# Varying a minibinder against a DUF3788 protein

The target was a DUF3788 domain-containing protein from Bacillota.

Target sequence: MFDRMLDKNSIPTIEEMNTYCGVNGNLFKEINHYLVEQLGTQTEIRFPYGNTYGWSITHREQQKLICDIFAEAGALTIMLRLSNKQFEAVYGEMHRYAQEHIDHKYICGDGGWIHYRVLSQEHVEDIKRLLKVKVCGVK

Starting design, a 76-residue minibinder: HRSPAERAAFLKDVFEKMPPPVREAVLRVVNLFRAGDDKDDDAFQAAFSAVDKHRVPISPATLFALLDYLVKNYPQ

Here is the predicted structure of the unmutated complex.
Amino acid sequence: MFDRMLDKNSIPTIEEMNTYCGVNGNLFKEINHYLVEQLGTQTEIRFPYGNTYGWSITHREQQKLICDIFAEAGALTIMLRLSNKQFEAVYGEMHRYAQEHIDHKYICGDGGWIHYRVLSQEHVEDIKRLLKVKVCGVK
Amino acid sequence: HRSPAERAAFLKDVFEKMPPPVREAVLRVVNLFRAGDDKDDDAFQAAFSAVDKHRVPISPATLFALLDYLVKNYPQ
């Protein structure tokens, strides 16, 4: 369930990735659009973490990796790292679903990685807040 | 249910058994974090890519744990 696009020899287009997301293709479009148009990212279709993760749209702002977005059957997952300060800055404003992802982050140095699956508009609103604090920083 | 000492020994063994190019990629991440330079997330991707390319049998969760362990404990 939530199968990834795992054939390294078969590079998808963005349109194919969107179609693969199925019923949540509109959420896939919305998040990619937000990153590019509001946060100023550039995109590349990559296979960055091997067969465990599959094909992603990689978003960078200048040279900084912001996130990877993996198309999934019926969903999408956003993989990103924030610093502890960045997580703390937004934690109290998030719904429980996002808070649970932050609570179970993969701790690494002064921060951690989350693998955030998007299944609803509520999930989209919370991930936009995380993405904004990563790009813009904590005031 | 591993003790902290058993976990540390496991992670050290995992690292020491990695092929040299994988160890190099992992240590690049460690050095960036120790220097306070967390702006090059491409080093994280390179470490994961090296693990996959060299077919190192390690889960992503174990790689994250290894990186955290090395940042805290790897001798200079």
């Amino acid at each position: 369930m939530f199968d990834r696009m795992l054939d390294k020899n078969s590079i998808p287009t963005i349109e194919e990735m969107n179609t693969y997301c199925g019923v949540n293709g509109n959420l896939f479009k919305e998040i990619n659009h937000y990153l590019v148009e509001q946060l100023g990212t550039q995109t590349e279709i990559r296979f960055p973490y091997g067969n465990t993760y599959g094909w992603s749209i990689t978003h960078r702002e200048q040279q900084k990796l912001i996130c990877d977005i993996f198309a999934e059957a019926g969903a999408l997952t956003i993989m990103l790292r924030l610093s502890n300060k960045q997580f703390e800055a937004v934690y109290g404003e998030m719904h429980r679903y996002a808070q649970e992802h932050i609570d179970h982050k993969y701790i690494c140095g002064d921060g951690g990685w989350i693998h955030y699956r998007v299944l609803s508009q509520e999930h989209v609103e919370d991930i936009k807040r995380l993405l904004k604090v990563k790009v813009c920083g904590v005031k | 249910h591993r003790s902290p000492a058993e976990r540390a020994a496991f992670l050290k063994d995992v690292f020491e058994k990695m092929p040299p190019p994988v160890r190099e990629a992992v240590l690049r991440v460690v050095n960036l974090f120790r220097a306070g330079d967390d702006k090059d997330d491409d080093a994280f991707q390179a470490a994961f890519s090296a693990v996959d390319k060299h077919r190192v049998p390690i889960s992503p969760a174990t790689l994250f744990a290894l990186l955290d362990y090395l940042v805290k404990n790897y001798p200079q």

Nothing was measured in the lab; every structure and outcome here was computed.

The starting design sat on the target mainly through helices 3 and 4. On helix 3, binder D41 and D42 formed salt bridges with target K134 and R60, while binder Q45 hydrogen-bonded to target R46, Y49 and D68. Binder F44 rested on target W113, and binder F48, S49 and D52 followed the target loop around Y49. On helix 4, binder P60 met the same loop, binder F64 lay across the target's strands, and binder D68 reached target G109. From helix 2, binder F33 leaned on target R81.

Each step made one mutation in the template, meaning the best design up to that point.

## Step 1: D41->W

Binder D41 lay against target L65 and paired with target K134. Of the template and the D41->W variant, neither was predicted to be the better binder, so the template stayed. The tryptophan found no stable partner, while binder D42 gained a salt bridge to target R46. Either the original pairing mattered little or the new one made up for it.

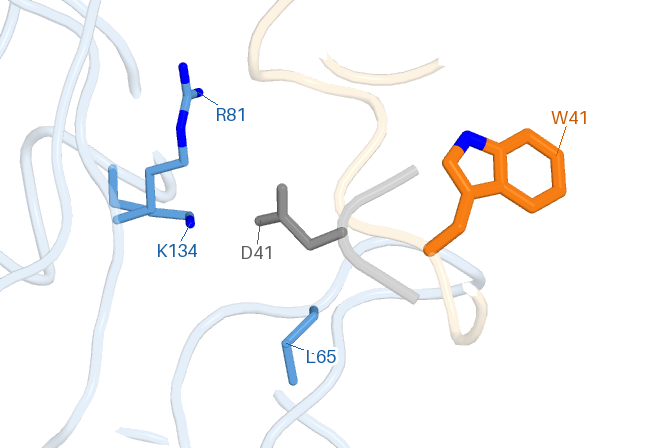
D41->W beside target L65, R81 and K134, with the old side chain gray, the new one orange and target residues blue. In every panel, a dashed line is a polar contact in that particular model; the description keeps to bonds found in a majority of the models.

## Step 2: F48->N

The ring of binder F48 rested on target Y49. F48->N weakened predicted binding and was dropped. The variant could not be placed reliably, but a small polar amide was presumably a poor substitute for a ring against tyrosine.

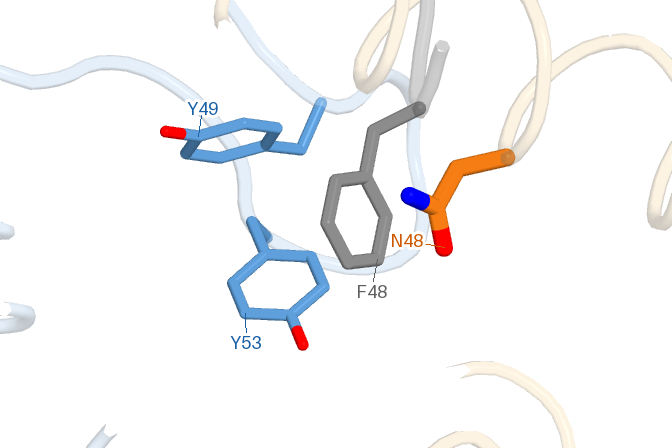
F48->N with target Y49 and Y53.

## Step 3: D68->W

Binder D68 touched target I107 and C108 and hydrogen-bonded to the backbone of target G109. It seemed from the prediction that D68->W left affinity lower. No dependable pose emerged, so it is only a guess that the indole was too bulky for this spot.

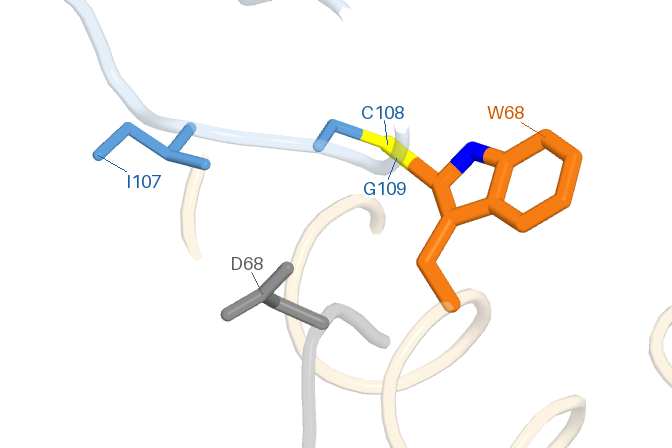
Binder D68->W with target I107, C108 and G109.

## Step 4: F48->Y

This mutation added a hydroxyl to the binder ring lying on target Y49. Between the template and the F48->Y variant, the better predicted binder was the template. The variant's position was uncertain. Aromatic character alone was apparently insufficient, perhaps because the hydroxyl lacked room or a partner.

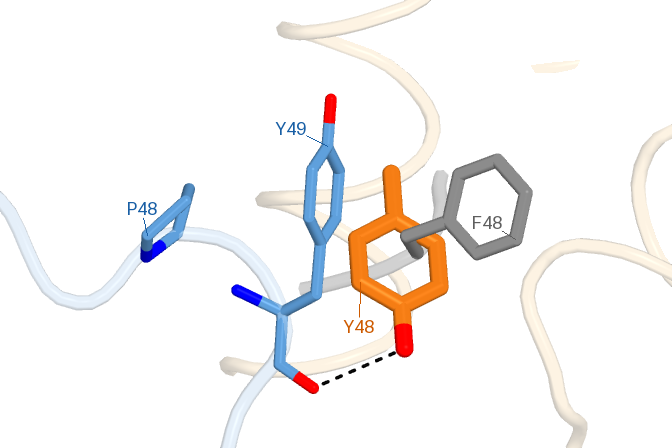
F48->Y with target P48 and Y49.

## Step 5: F44->D

Binder F44 sat against the indole of target W113. F44->D weakened modelled binding and left no trustworthy pose. A carboxylate is costly to strip of water, which probably made it a bad match for this aromatic surface.

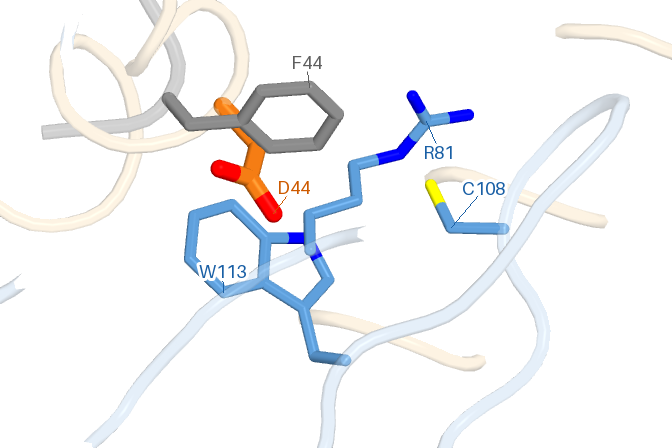
F44->D, laid onto the template's pose, with target R81, C108 and W113.

## Step 6: F64->R

Binder F64 nestled among target M79, Y106, W113 and H115. F64->R appeared to leave computed affinity far lower. The complex was too uncertain to read contacts from, but the likely trouble was a flexible, charged side chain in a largely hydrophobic site near positive target R81.

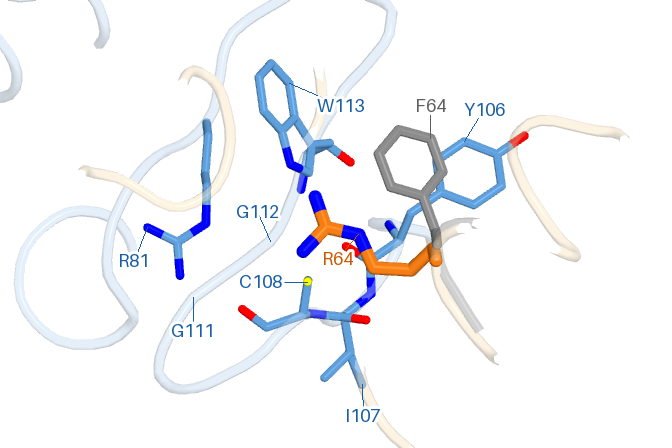
F64->R, laid onto the template's pose, with target residues including R81, Y106 and W113.

## Step 7: S49->Q

Binder S49 hydrogen-bonded to the backbone of target P48. Of the template and the S49->Q variant, the better predicted binder was the variant by far, and it became the template.

The glutamine only grazed target F47 and P48. Binder D42 gained a salt bridge to target R46, and binder D52 left target G50. These contacts do not explain so large a gain, since the same bridge had appeared in step 1 without benefit. Glutamine favors a helix more than serine does, so it may have steadied helix 3.

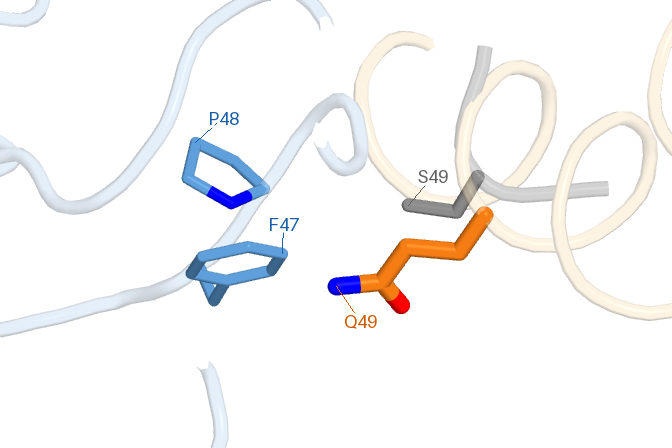
S49->Q with target F47 and P48.

## Step 8: V71->T

Binder V71, on helix 4, just brushed target G109. V71->T weakened predicted binding. Threonine made the same faint contact, but farther away binder F33, D42 and F44 lost touch with target R81, R46 and M79, respectively. The local contact offers no explanation, though the added polarity might have altered how the helices sat.

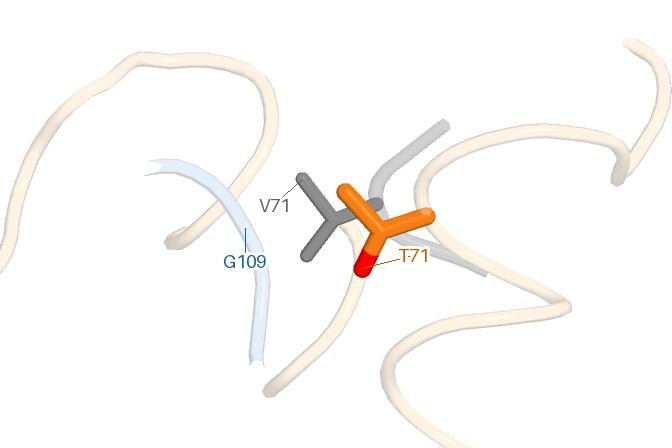
V71->T with target G109.

## Step 9: F64->H

Here an imidazole replaced the binder's phenyl ring among target M79, Y106, W113 and H115. The prediction suggested that F64->H left affinity much lower. Histidine kept target Y106 and W113 but lost M79 and H115, and binder D68 lost its hydrogen bond to target G109. Together with the arginine result, this pointed to a site that prefers a large nonpolar ring.

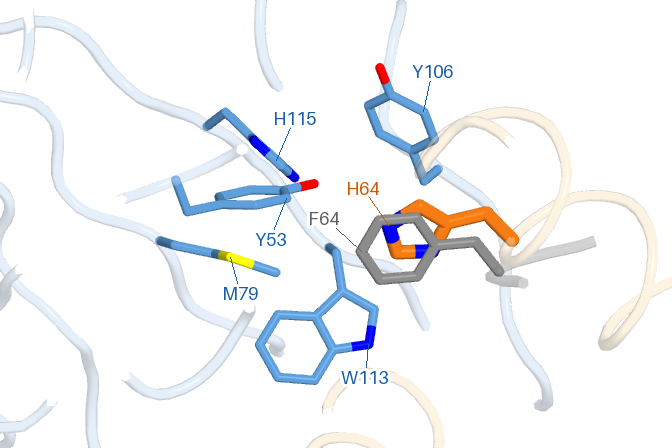
F64->H with target Y53, M79, Y106, W113 and H115.

## Step 10: F48->N

Binder F48, still on target Y49, was changed to asparagine again, now in the template carrying Q49. Of the two designs, the template was expected to bind better. This time the contacts could be read: asparagine still touched target Y49, while binder D42 lost its bridge to target R46. The amide probably offered the tyrosine too little nonpolar surface.

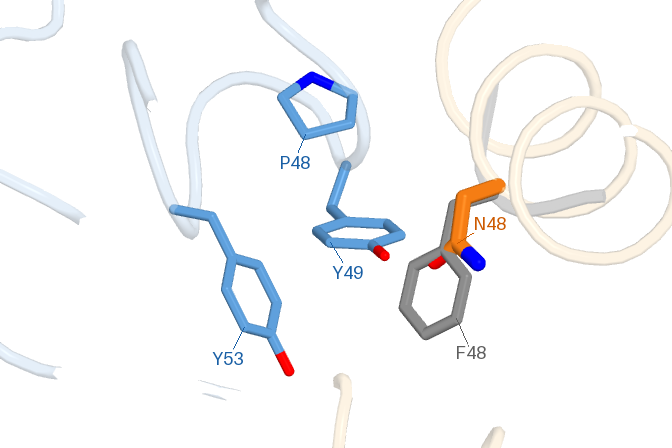
F48->N with target P48, Y49 and Y53.

## Step 11: Q45->R

Binder Q45 hydrogen-bonded to target R46, Y49 and D68 and lay against target P48 and Y49. Q45->R weakened computed binding. Arginine made a salt bridge to target D68, but gave up the glutamine's hydrogen bonds and came close to target R60. The lost network and the repulsion between like charges plausibly outweighed the new pairing.

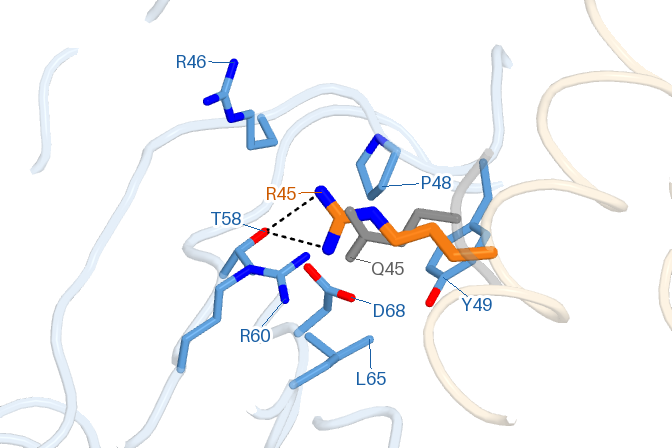
Q45->R with target residues including R46, Y49, R60 and D68.

## Step 12: P60->Q

Binder P60 was tucked against target T52 and Y53. P60->Q seemed to leave predicted affinity lower. Glutamine hydrogen-bonded to target Y53 and Y106 and reached target H115, but the contact with target T52 went, as did the bond from binder Q45 to target D68. Proline's compact, rigid ring may have been worth more than hydrogen bonds that compete with water.

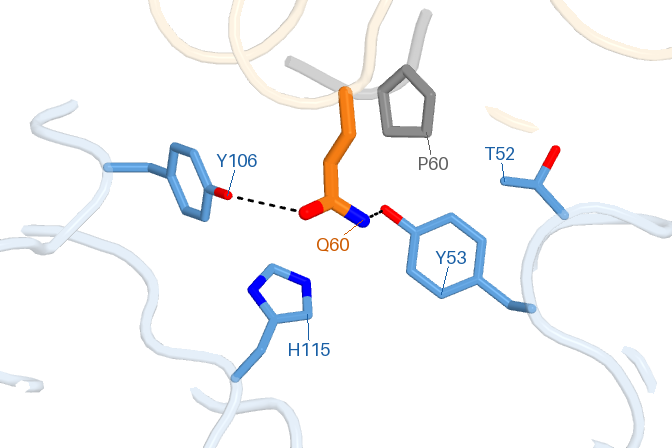
P60->Q with target T52, Y53, Y106 and H115.

## Step 13: F33->V

In the template, binder F33 touched target R81 and C108. Between that design and the F33->V variant, the better modelled binder was the variant, which was carried forward. Valine kept target C108 and let go of R81, with nothing gained elsewhere. The contacts give no clear reason, though a smaller side chain may have eased crowding.

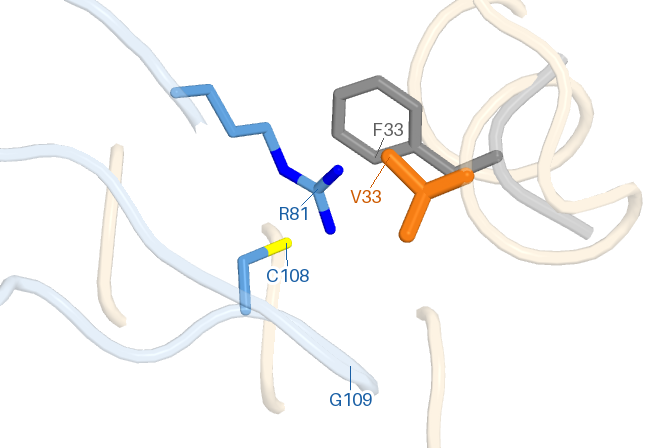
F33->V with target R81, C108 and G109.

## Step 14: F44->L

Binder F44 by now touched target Y49, M79 and W113. F44->L greatly improved predicted binding and joined the template. Leucine held on to target Y49 and W113, and binder L67 also came onto that tryptophan, although binder Q45 lost its contacts with target Y49 and D68. Given the aspartate result, the position seemed to need a hydrophobic group, with leucine perhaps letting the helices settle better than a rigid ring did.

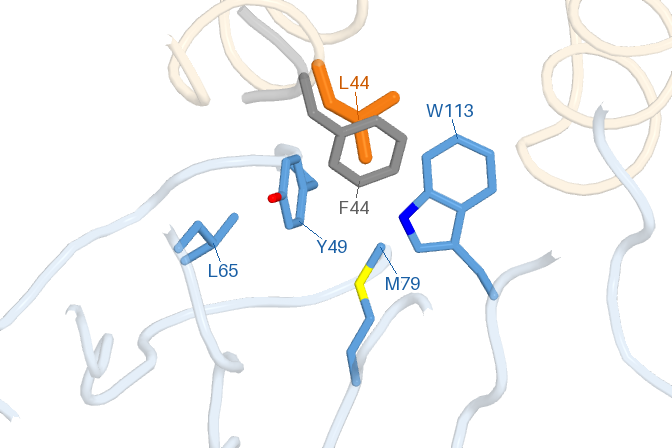
F44->L with target Y49, L65, M79 and W113.

## Step 15: D38->Y

Binder D38, on helix 3, lay against target K64. D38->Y appeared to leave computed affinity about where it was, and was not kept. Tyrosine reached target R81 and W113, but binder F64 and L67 lost target M79 and W113, respectively, and binder D68 lost its backbone hydrogen bond. The gains and losses may have cancelled.

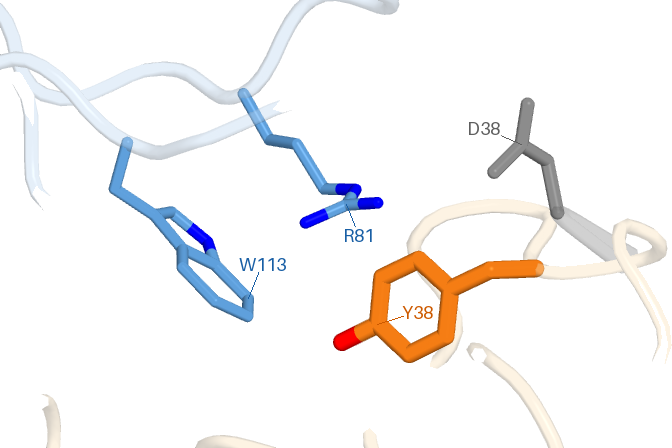
D38->Y with target R81 and W113, the old binder laid onto the new pose.

## Step 16: K39->E

Binder K39 had no lasting contact with the target. Of the template and the K39->E variant, neither was the better predicted binder, and the template stood. Glutamate touched target K64, paired with target K134 and made a main-chain hydrogen bond to target L65. Binder D38 and D41 also gained salt bridges, while binder D42 lost those to target R46 and R60. The acidic stretch seemed to trade partners for no net benefit.

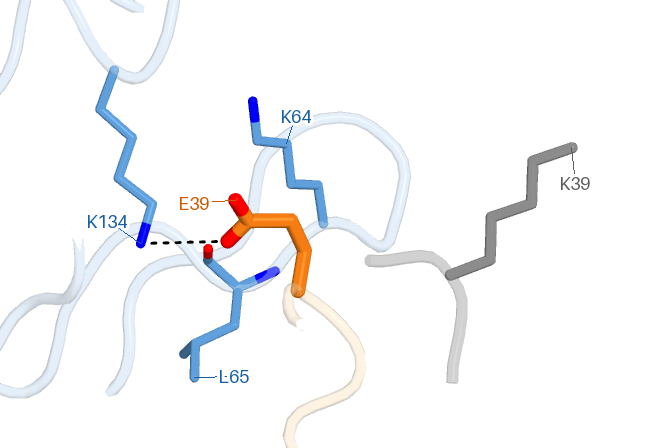
K39->E with target K64, L65 and K134, the old binder laid onto the new pose.

## Step 17: D68->Q

Binder D68 still lay on target I107 and C108 and bonded to the backbone of target G109. D68->Q improved predicted binding and was kept. Glutamine retained only target I107. Elsewhere, binder D40 paired with target R81 and binder D41 engaged target W113 and K134, while binder D42 and L67 lost target R46 and W113, respectively. A neutral, helix-friendly side chain without tryptophan's bulk may have allowed better seating overall.

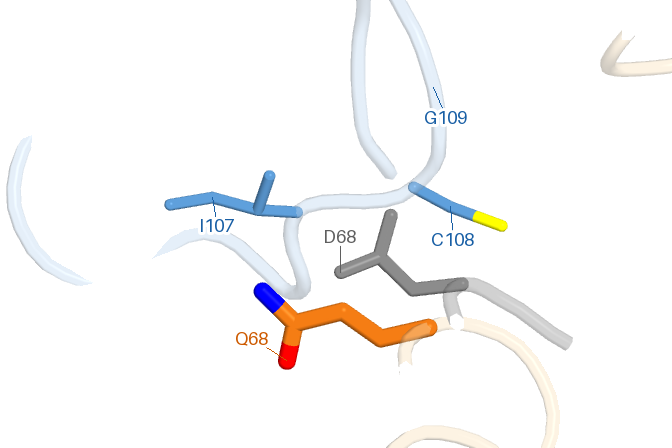
Binder D68->Q with target I107, C108 and G109.

## The final design and what the target wants

The best design carried F33->V, F44->L, S49->Q and D68->Q. It was predicted to bind far better than the start, with a confidently modelled interface.

Final sequence: HRSPAERAAFLKDVFEKMPPPVREAVLRVVNLVRAGDDKDDDALQAAFQAVDKHRVPISPATLFALLQYLVKNYPQ

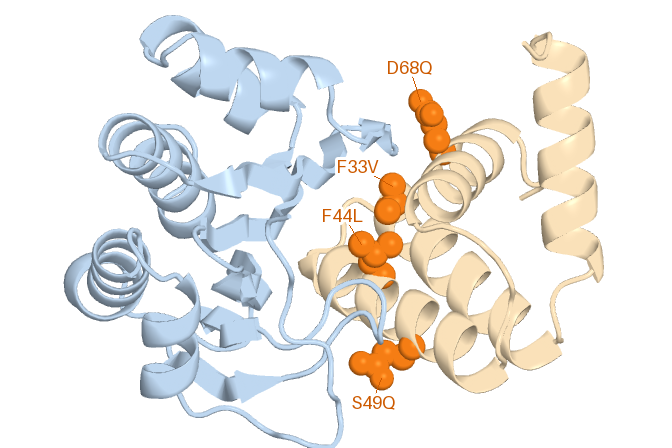
The final complex, with the target pale blue, the binder pale orange and the side chains that differ from the start as orange spheres.

The predictions favored a hydrophobic center on the binder: phenylalanine at 64 against target M79, Y106, W113 and H115, leucine at 44 against target Y49 and W113, and phenylalanine at 48 on target Y49 and Y53. Around it they preferred compact nonpolar residues, with proline at binder position 60 and valine at 33 and 71.

Glutamine was favored at binder positions 45, 49 and 68. In the final model, binder Q45 again hydrogen-bonded to target R46, Y49 and D68, and binder Q49 bonded to the backbone of target F47 and P48. The binder's acidic stretch from 38 to 42 faced target R60, K64, R81 and K134, and tolerated the mutations tried there without improving.

The predictions argued against charged or more polar replacements at binder positions 44, 48 and 64, even tyrosine at 48, and against arginine at 45, glutamine at 60, tryptophan at 68 and threonine at 71. On this surface, well-fitted side chains appeared to count for more than added salt bridges or hydrogen bonds.